Changing an antibody Fv against a BrnT family toxin

The target was a BrnT family toxin from Collinsella tanakaei, possibly one domain of the full protein.

Target sequence: MLRFEWSQNKSEANLVKHGIDFAEATAHWSDPYGLVMPSNRRGERRYSLYARHSGAVWTAAYTMRGDIIRVITVCRATRWEAAEYDRYRFER

Starting antibody Fv, with VH and VL each numbered sequentially from its own first residue: VH: EVQLVESGGGLVQPGGSLRLSCAASGFDIYYYFIHWVRQSPGKGLEWVARIIPKLGDTRYADSVKGRFTISADTSKNTAYLQMNSLRAEDTAIYYCSRGNYDEGDAFAYWGQGTLVTVSS VL: DIQMTQSPILLSASVGDRVTITCRASQDIDDDLAWYQQRTNGSPRLLIYSASSLASGVPSRFSGSRSGTDFTLTISSLQPEDEADYYCQQMWSSVSTFGAGTKVEIK

Co-folded model of the target and the binder:
């Protein structure tokens, strides 16, 4: 079972700004075609998950605290991110 | 121009009640976190409460929970702090502030404050 | 509640000095820390958000940094208008908390 944590203020801000809170976004990690792209920010390892949910592709930014997923932001994928997800998915 | 104007402060006896207003202009409060922060004379800042009107979610500091209620009237673009069972330690300047999504939800906008004095 | 331990309480420095103020969080708060300036008789002013990002309209002599749960506000060359109280604030929790403040005086 995947474990998650987040700032509740950030989750509520995300719902107002992007139409999804982090509780709903946890379903993105269950996408069998989810595409994870690593990155670094301010010397910390971060990740982007591209996943399809409710007919749209979403990007979730997160980091790891041990085996706990710390959700940072979730928004609709850009055109390029959605294309990257579709390329990955349909080449399988 | 984003502005926040607090009002409703005054002198009140312990156990009394008072309602503060935070009138906003230059933005629609429906979409933003609105916070109350207080500062006792000669002391530091203490976060009190916040609301996000679109979601109706409210949070309170333990020191005021059960006694204070934050609310918003979006038709008047105004947030309120209803303060009941007031105590001497509630004496402070009360500020309202708004979070800024582009600046990590930090409190980028503040009013000038309104003074609440709780004294016998 | 998350406690923010701020030091020093009082700092006296000369114009041109490098000034450093620290805050320590009682738990991991990620980068969810802001710094505020408050001049005498003024409202608080946002200086730094997300631990190290400079807020709009704030002079570049102000900077913020993080090492674990230790956070630092630095003024690279103190100016007369920087005489004020300074506060850190965590926003990781929906119950936000401030540090106790640092008074910066020009000697």
């Amino acid at each position: 079972m995947l474990r998650f944590e987040w700032s509740q203020n950030k989750s509520e801000a995300n719902l107002v700004k992007h139409g999804i809170d982090f509780a709903e976004a946890t379903a993105h990690w269950s996408d069998p075609y989810g595409l994870v792209m690593p990155s670094n920010r301010r010397g910390e390892r971060r990740y982007s998950l591209y996943a399809r949910h409710s007919g749209a592709v979403w990007t979730a930014a997160y980091t790891m605290r041990g085996d706990i997923i710390r959700v940072i932001t979730v928004c609709r994928a850009t055109r390029w991110e959605a294309a990257e997800y579709d390329r990955y998915r349909f080449e399988r | 121009e984003v502005q926040l104007v607090e009002s409703g402060g005054g002198l009140v006896q312990p156990g009394g009640s008072l309602r503060l207003s935070c009138a906003a202009s230059g933005f629609d409060i429906y979409y933003y976190f609105i916070h109350w922060v207080r500062q006792s004379p000669g002391k530091g800042l203490e976060w009190v409460a916040r609301i996000i009107p679109k979601l109706g979610d409210t949070r309170y500091a333990d020191s005021v929970k059960g006694r204070f209620t934050i609310s918003a009237d979006t038709s008047k673009n105004t947030a309120y702090l209803q303060m009941n069972s007031l105590r001497a330690e509630d004496t402070a300047i009360y500020y309202c502030s708004r979070g800024n999504y582009d600046e990590g939800d930090a409190f980028a906008y503040w009013g000038q404050g309104t003074l609440v004095t709780v004294s016998s | 509640d998350i406690q923010m331990t701020q030091s020093p309480i009082l700092l006296s420095a000369s114009v041109g000095d490098r000034v450093t103020i620290t805050c320590r969080a009682s738990q991991d708060i990620d980068d969810d820390l802001a710094w505020y300036q408050q001049r005498t008789n003024g409202s608080p002013r946002l200086l730094i958000y997300s631990a190290s990002s400079l807020a709009s309209g704030v002079p570049s002599r102000f900077s913020g940094s993080r090492s674990g749960t230790d956070f630092t506000l630095t003024i690279s060359s103190l100016q007369p208008e920087d005489e004020a109280d300074y506060y850190c604030q965590q926003m990781w929790s929906s119950v936000s908390t401030f540090g106790a403040g640092t008074k910066v005086e020009i000697k």

All structures and effects described here were computed by a prediction model, not measured, and may not reflect real binding.

The first candidate carried two changes to the starting Fv, which served as the first current lead: VH proline 53 to leucine, in CDR-H2, and VH tyrosine 101 to valine, in CDR-H3. Pro53 had no lasting contact with the target, while Tyr101 packed against the target's Ala13. The double variant was predicted to show much weaker binding than the current lead, which was kept. Leu53 still found nothing to touch, and Val101 packed on the target's Lys17 instead of Ala13. Nearby, VH Arg50 lost its hydrogen bond to the target's Asn9. The smaller, non-aromatic valine probably filled the space around Ala13 less well, though the paired change prevents a firm assignment.

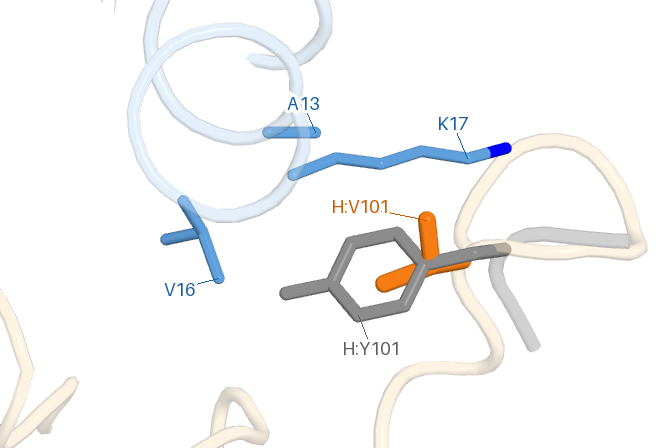
VH tyrosine 101 (gray) changed to valine (orange), with the target's Ala13, Val16 and Lys17 in blue. The close-ups each come from a single predicted structure, whose polar contacts are dashed; the discussion ignores those that don't recur across predictions.

The next candidate combined VH aspartate 57 to glutamate, in CDR-H2, with VL serine 53 to aspartate, in CDR-L2. Asp57 lay against the target's Glu12, an uncomfortable pairing of two negative charges. Ser53 hydrogen-bonded to the target's Arg42. Computed against the current lead, the predicted outcome was flat for binding, and the lead stayed in place. Glu57 kept both the contact and the like charge near Glu12, while Asp53 formed a salt bridge with Arg42. A new charge pair on one side, with an old repulsion left on the other, may simply have added little overall.

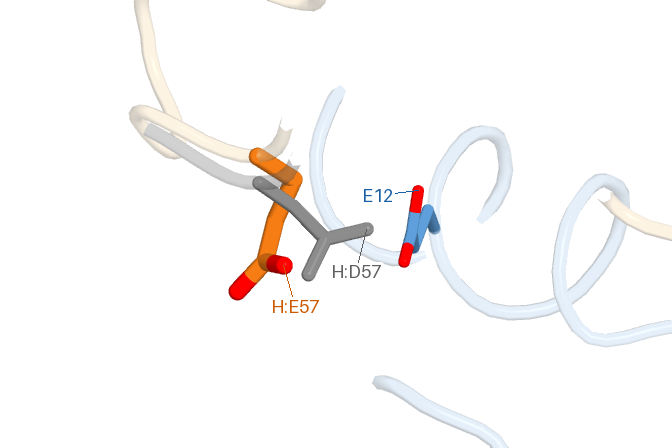
VH aspartate 57 changed to glutamate, beside the target's Glu12.

Two VL changes followed: aspartate 30 to lysine, in CDR-L1, and serine 52 to aspartate, in CDR-L2. Asp30 made a salt bridge with the target's Arg65 and packed on its Arg70, although it also sat near the like-charged Glu44. Ser52 only grazed Arg42. The pair was scored against the current lead, and its predicted binding was judged far worse, so neither change was carried forward. Lys30 gained a salt bridge with the target's Glu5 but now faced Arg65 with a matching positive charge. Asp52 did pair with Arg42, yet VL Asp28 lost its salt bridge with Arg70. Placing a positive charge among arginines is the likeliest problem.

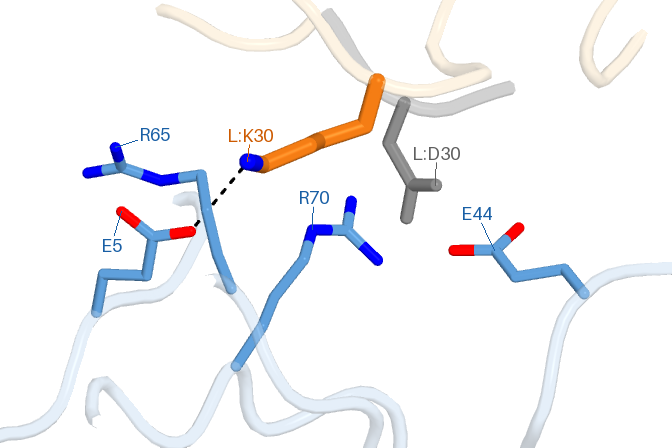
VL aspartate 30 changed to lysine, with the target's Glu5, Glu44, Arg65 and Arg70.

In CDR-L3, VL tryptophan 92 was changed to phenylalanine and VL valine 95 to histidine. Trp92 packed on the target's Trp6, Ser7 and Arg70, and its backbone hydrogen-bonded to Ser7. Val95 had no steady contact. This variant's predicted result was much weaker binding than that of the current lead, which remained unchanged. Phe92 preserved the backbone hydrogen bond and the packing on Ser7 and Arg70, but no longer packed on Trp6. His95 touched nothing steadily. The smaller ring of phenylalanine may explain the lost packing, although an effect of His95 cannot be excluded.

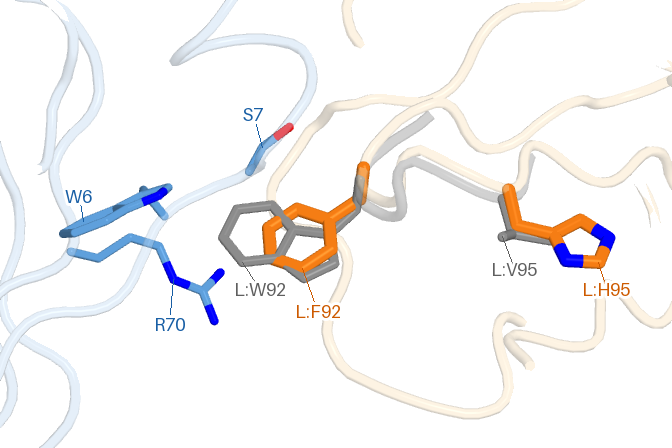
VL tryptophan 92 changed to phenylalanine and VL valine 95 to histidine, with the target's Trp6, Ser7 and Arg70.

Another candidate changed VH leucine 55 to phenylalanine, in CDR-H2, and VH tyrosine 101 to isoleucine, in CDR-H3. Leu55 packed on the target's Glu12, Leu15 and Val16; Tyr101 packed on Ala13. Computed against the current lead, the predicted outcome was strongly negative for binding, and the lead was retained. The model did not settle on a trustworthy placement for this variant, so its new contacts cannot be read. A bulkier ring at 55 or the loss of the aromatic ring at 101 could each have contributed.

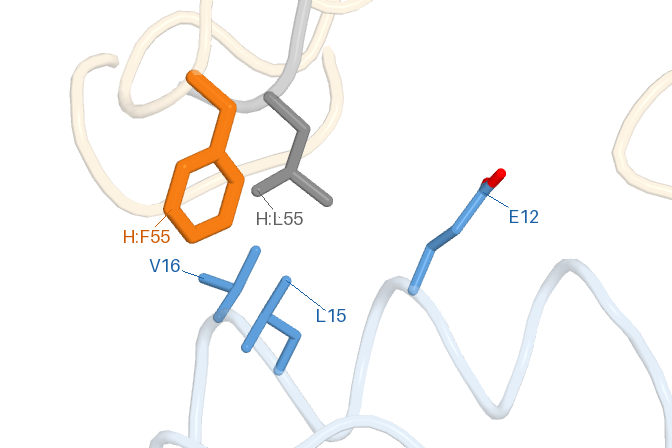
VH leucine 55 changed to phenylalanine, with the target's Glu12, Leu15 and Val16.

VH leucine 55 was also changed to aspartate, this time together with VL serine 53 to arginine. As before, Leu55 packed on the target's Glu12, Leu15 and Val16, and Ser53 hydrogen-bonded to Arg42. The candidate was scored against the current lead, and its modelled binding was judged far worse; the lead did not change. Here too the predicted placement was too uncertain to give new contacts. On charge alone, each change brought a side chain towards a target residue of the same sign, aspartate near Glu12 and arginine near Arg42, which may be why the pair did poorly.

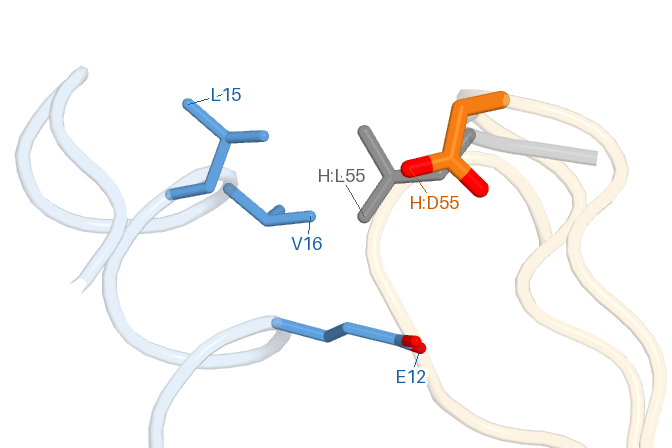
VH leucine 55 changed to aspartate, the variant laid onto the earlier design's pose, with the target's Glu12, Leu15 and Val16.

The following candidate had a single change, VL tryptophan 92 to tyrosine. Trp92 still packed on the target's Trp6, Ser7 and Arg70, with its backbone hydrogen-bonded to Ser7. The variant was predicted to show weaker binding than the current lead, and it was set aside. Tyr92 kept the backbone hydrogen bond and the packing on Arg70, and added a hydrogen bond to Arg70, but its packing on Trp6 and Ser7 was gone. The extra polar contact apparently did not repay the loss of tryptophan's larger aromatic surface.

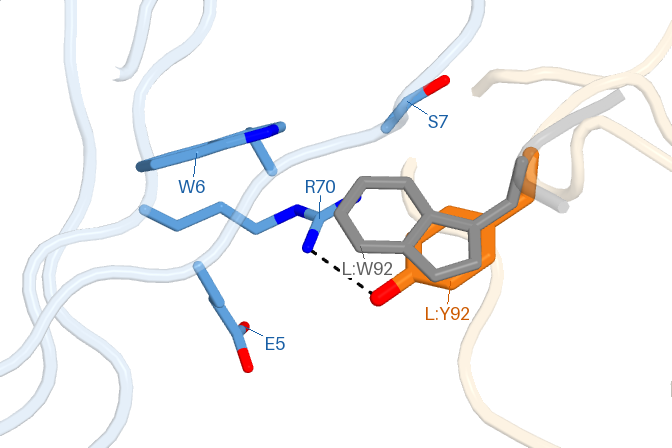
VL tryptophan 92 changed to tyrosine, with the target's Glu5, Trp6, Ser7 and Arg70.

In CDR-L2, VL serine 50 was changed to alanine. The backbone of Ser50 hydrogen-bonded to the target's Arg42. Computed against the current lead, the predicted outcome was negative for binding, and serine was kept. Ala50 had no steady contact, and VL Ser53 lost its own hydrogen bond to Arg42. Further away, VH Gly104 and VH Asp105 both lost their contacts with the target's Lys10. Alanine has the same backbone group that serine had used, so the contacts do not explain why so small a change had this effect.

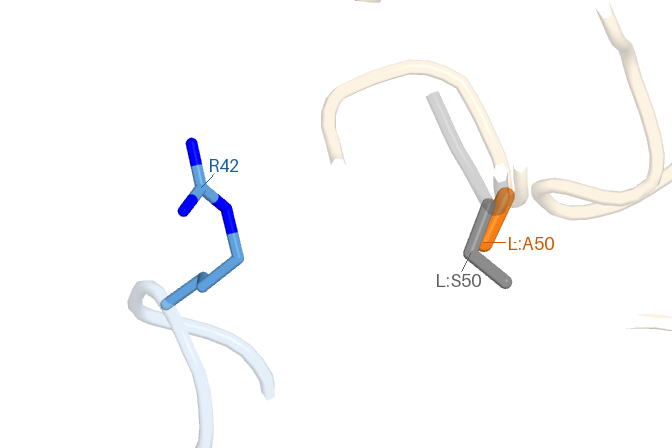
VL serine 50 changed to alanine, beside the target's Arg42.

Next, VL aspartate 31, in CDR-L1, was changed to tyrosine. Asp31 made a salt bridge with the target's Arg42 but sat close to the like-charged Glu44. The variant was scored against the current lead, and its predicted binding was judged better, so it became the current lead. Tyr31 packed on Arg42 in place of the salt bridge. In VH, Tyr101 gained a hydrogen bond to the target's His18, and Asp102 a salt bridge with Lys17. Removing a negative charge from beside Glu44 while still covering Arg42 is a plausible reason.

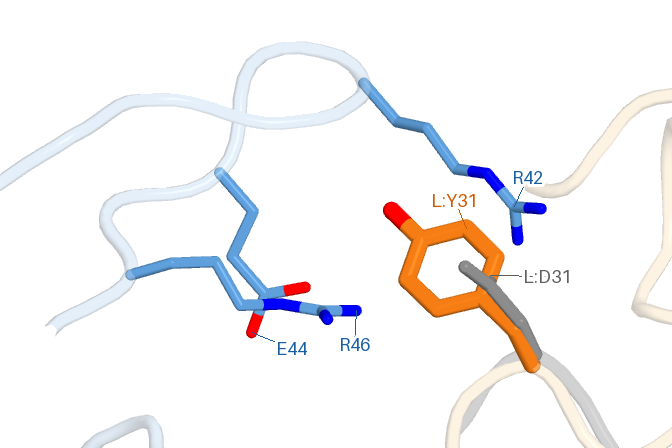
VL aspartate 31 changed to tyrosine, with the target's Arg42, Glu44 and Arg46.

The new residue was then varied alone: VL tyrosine 31 to phenylalanine. Tyr31 packed on the target's Arg42. The variant's predicted binding was on par with that of the current lead, and tyrosine stayed. Phe31 packed on Arg42 in the same way, although VH Asp102 lost its salt bridge with Lys17. The two side chains differ only by a hydroxyl group, which therefore seems to matter little here.

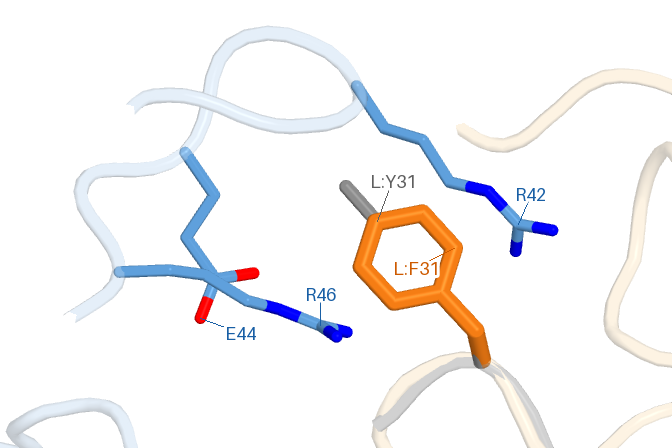
VL tyrosine 31 changed to phenylalanine, with the target's Arg42, Glu44 and Arg46.

In CDR-H3, VH glycine 104 was changed to isoleucine. In the current lead, Gly104 had no steady contact with the target. Computed against that lead, the predicted outcome was negative for binding, and glycine was retained. Ile104 made no steady contact either, but VH Tyr101 exchanged its hydrogen bond to the target's His18 for packing on Val16. A bulky side chain where glycine had none may have disturbed the loop.

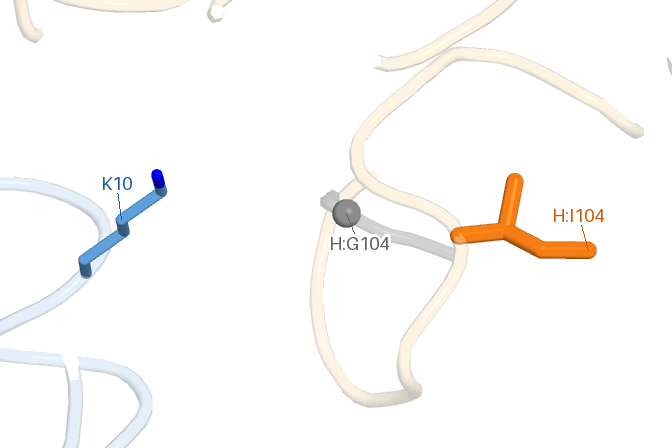
VH glycine 104 changed to isoleucine, near the target's Lys10.

A further candidate changed residue 50 in both chains: VH arginine 50 to proline, in CDR-H2, and VL serine 50 to leucine, in CDR-L2. Arg50 hydrogen-bonded to the target's Asn9 and formed a salt bridge with Glu12, while the backbone of Ser50 hydrogen-bonded to Arg42. The pair was scored against the current lead, and its computed binding was judged far worse, leaving the lead as it was. Pro50 merely brushed Asn9, and Leu50 had no steady contact. VH Arg59 gained contacts with Gln8 and Asn9, but VH Asp102 and VL Asp28 lost salt bridges with Lys17 and Arg70. Proline has no charge to offer Glu12, a likely part of the loss.

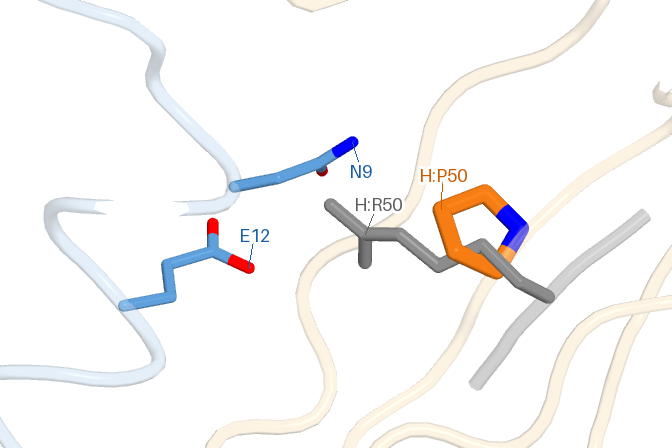
VH arginine 50 changed to proline, with the target's Asn9 and Glu12.

VH leucine 55 to methionine and VH glycine 104 to leucine came together next. Leu55 packed on the target's Glu12, Leu15 and Val16, and Gly104 had no steady contact. The variant was predicted to show much weaker binding than the current lead, which was kept. Met55 held on to Leu15 only, and Leu104 touched nothing steadily. VH Tyr31 and VH Lys54 also stopped packing on Val16, though Lys54 gained a hydrogen bond to that residue's backbone. Added bulk at 104 may have hurt, as the isoleucine result suggested, but the share due to Met55 is unknown.

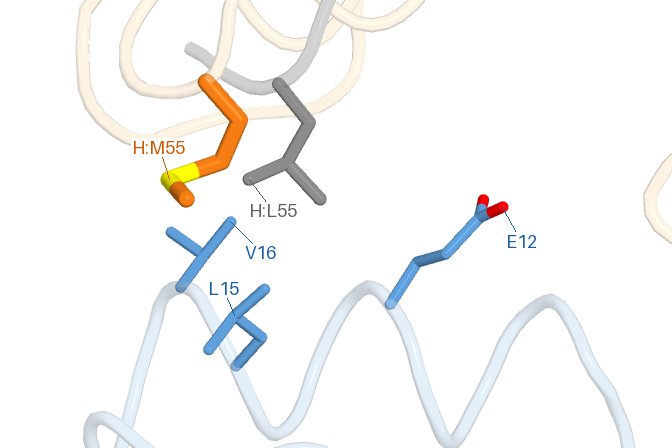
VH leucine 55 changed to methionine, with the target's Glu12, Leu15 and Val16.

The next pair was VH aspartate 105 to glutamate, in CDR-H3, and VL tyrosine 31 to glutamine, in CDR-L1. In the current lead, Asp105 had only slight contact with the target's Asn9, Lys10 and Ala13, while Tyr31 packed on Arg42. Computed against that lead, the predicted outcome was positive for binding, and this candidate became the current lead. Glu105 packed on Ala13, whereas Gln31 only skimmed Glu44. VH Phe33 and VH Ile52 gained packing on Glu12, while VH Arg50 lost its hydrogen bond to Asn9. Glutamate's extra length may have helped it reach Ala13, but the two changes were not separated.

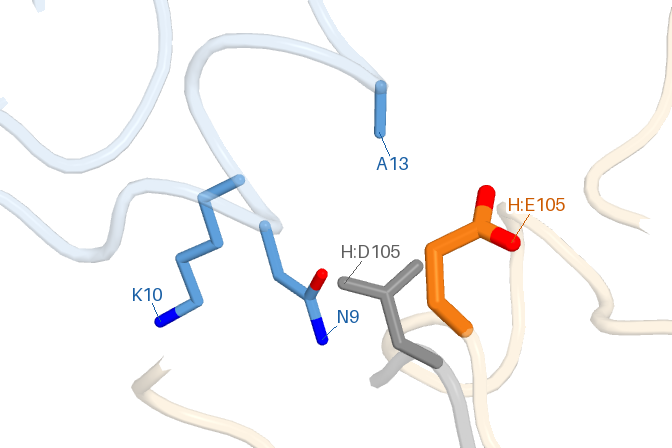
VH aspartate 105 changed to glutamate, with the target's Asn9, Lys10 and Ala13.

Another candidate paired VH tyrosine 101 to glutamine, in CDR-H3, with VL serine 52 to isoleucine, in CDR-L2. Tyr101 packed on the target's Ala13 and Lys17 and hydrogen-bonded to His18, while Ser52 had no steady contact. The candidate was scored against the current lead, and its predicted binding was judged worse, so the lead stood. Gln101 retained only a faint contact with Lys17, while Ile52 packed on Arg42. Losing the aromatic ring at 101 probably cost more than the new packing at 52 returned.

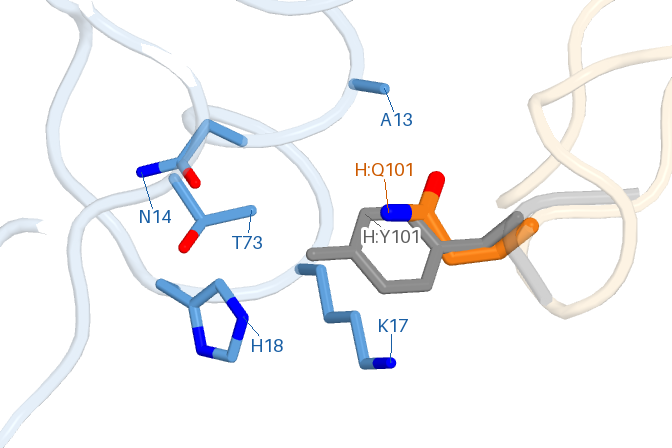
VH tyrosine 101 changed to glutamine, with the target's Ala13, Asn14, Lys17, His18 and Thr73.

The overall best was therefore the Fv with VL glutamine 31 and VH glutamate 105, predicted to bind better than the starting design.

Final Fv, VH and VL: VH: EVQLVESGGGLVQPGGSLRLSCAASGFDIYYYFIHWVRQSPGKGLEWVARIIPKLGDTRYADSVKGRFTISADTSKNTAYLQMNSLRAEDTAIYYCSRGNYDEGEAFAYWGQGTLVTVSS VL: DIQMTQSPILLSASVGDRVTITCRASQDIDQDLAWYQQRTNGSPRLLIYSASSLASGVPSRFSGSRSGTDFTLTISSLQPEDEADYYCQQMWSSVSTFGAGTKVEIK

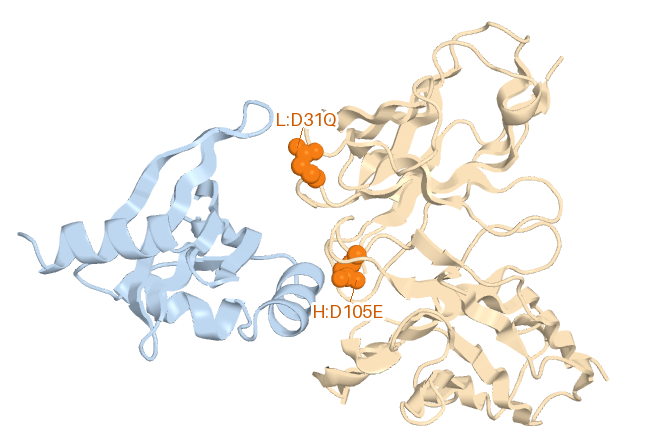
The whole final complex, with the target in pale blue, the binder in pale orange, and the side chains that differ from the start as orange spheres.

For this target, the predictions favored a large aromatic side chain at VL 92. Tryptophan packed on the target's Trp6, Ser7 and Arg70, and tyrosine alone was predicted to be worse. At VH 101 they favored tyrosine, which met Ala13, Lys17 and His18. Valine, isoleucine and glutamine all fared worse there, though always with a second change. VH 55 appeared to want leucine against Leu15 and Val16; phenylalanine, aspartate and methionine all lost, again only in pairs.

Charge needed matching to its surroundings. The predictions favored acidic residues at VL 28, 30 and 32, facing the target's Arg65, Arg70 and Lys10, although only position 30 was varied, and only in a pair. Arginines at VH 50 and 59 suited Glu12; proline at 50 did poorly alongside another change. At VL 31, near Glu44, neutral side chains looked preferable to aspartate: tyrosine and phenylalanine scored alike, and glutamine was part of the better final pair. Glutamate at VH 105 came from that same pair, so its own value remains open.

The predictions also advised against bulk at VH 104, where isoleucine alone lost, and against replacing serine at VL 50, where even alanine did. Glutamate at VH 57 with aspartate at VL 53 made no clear difference.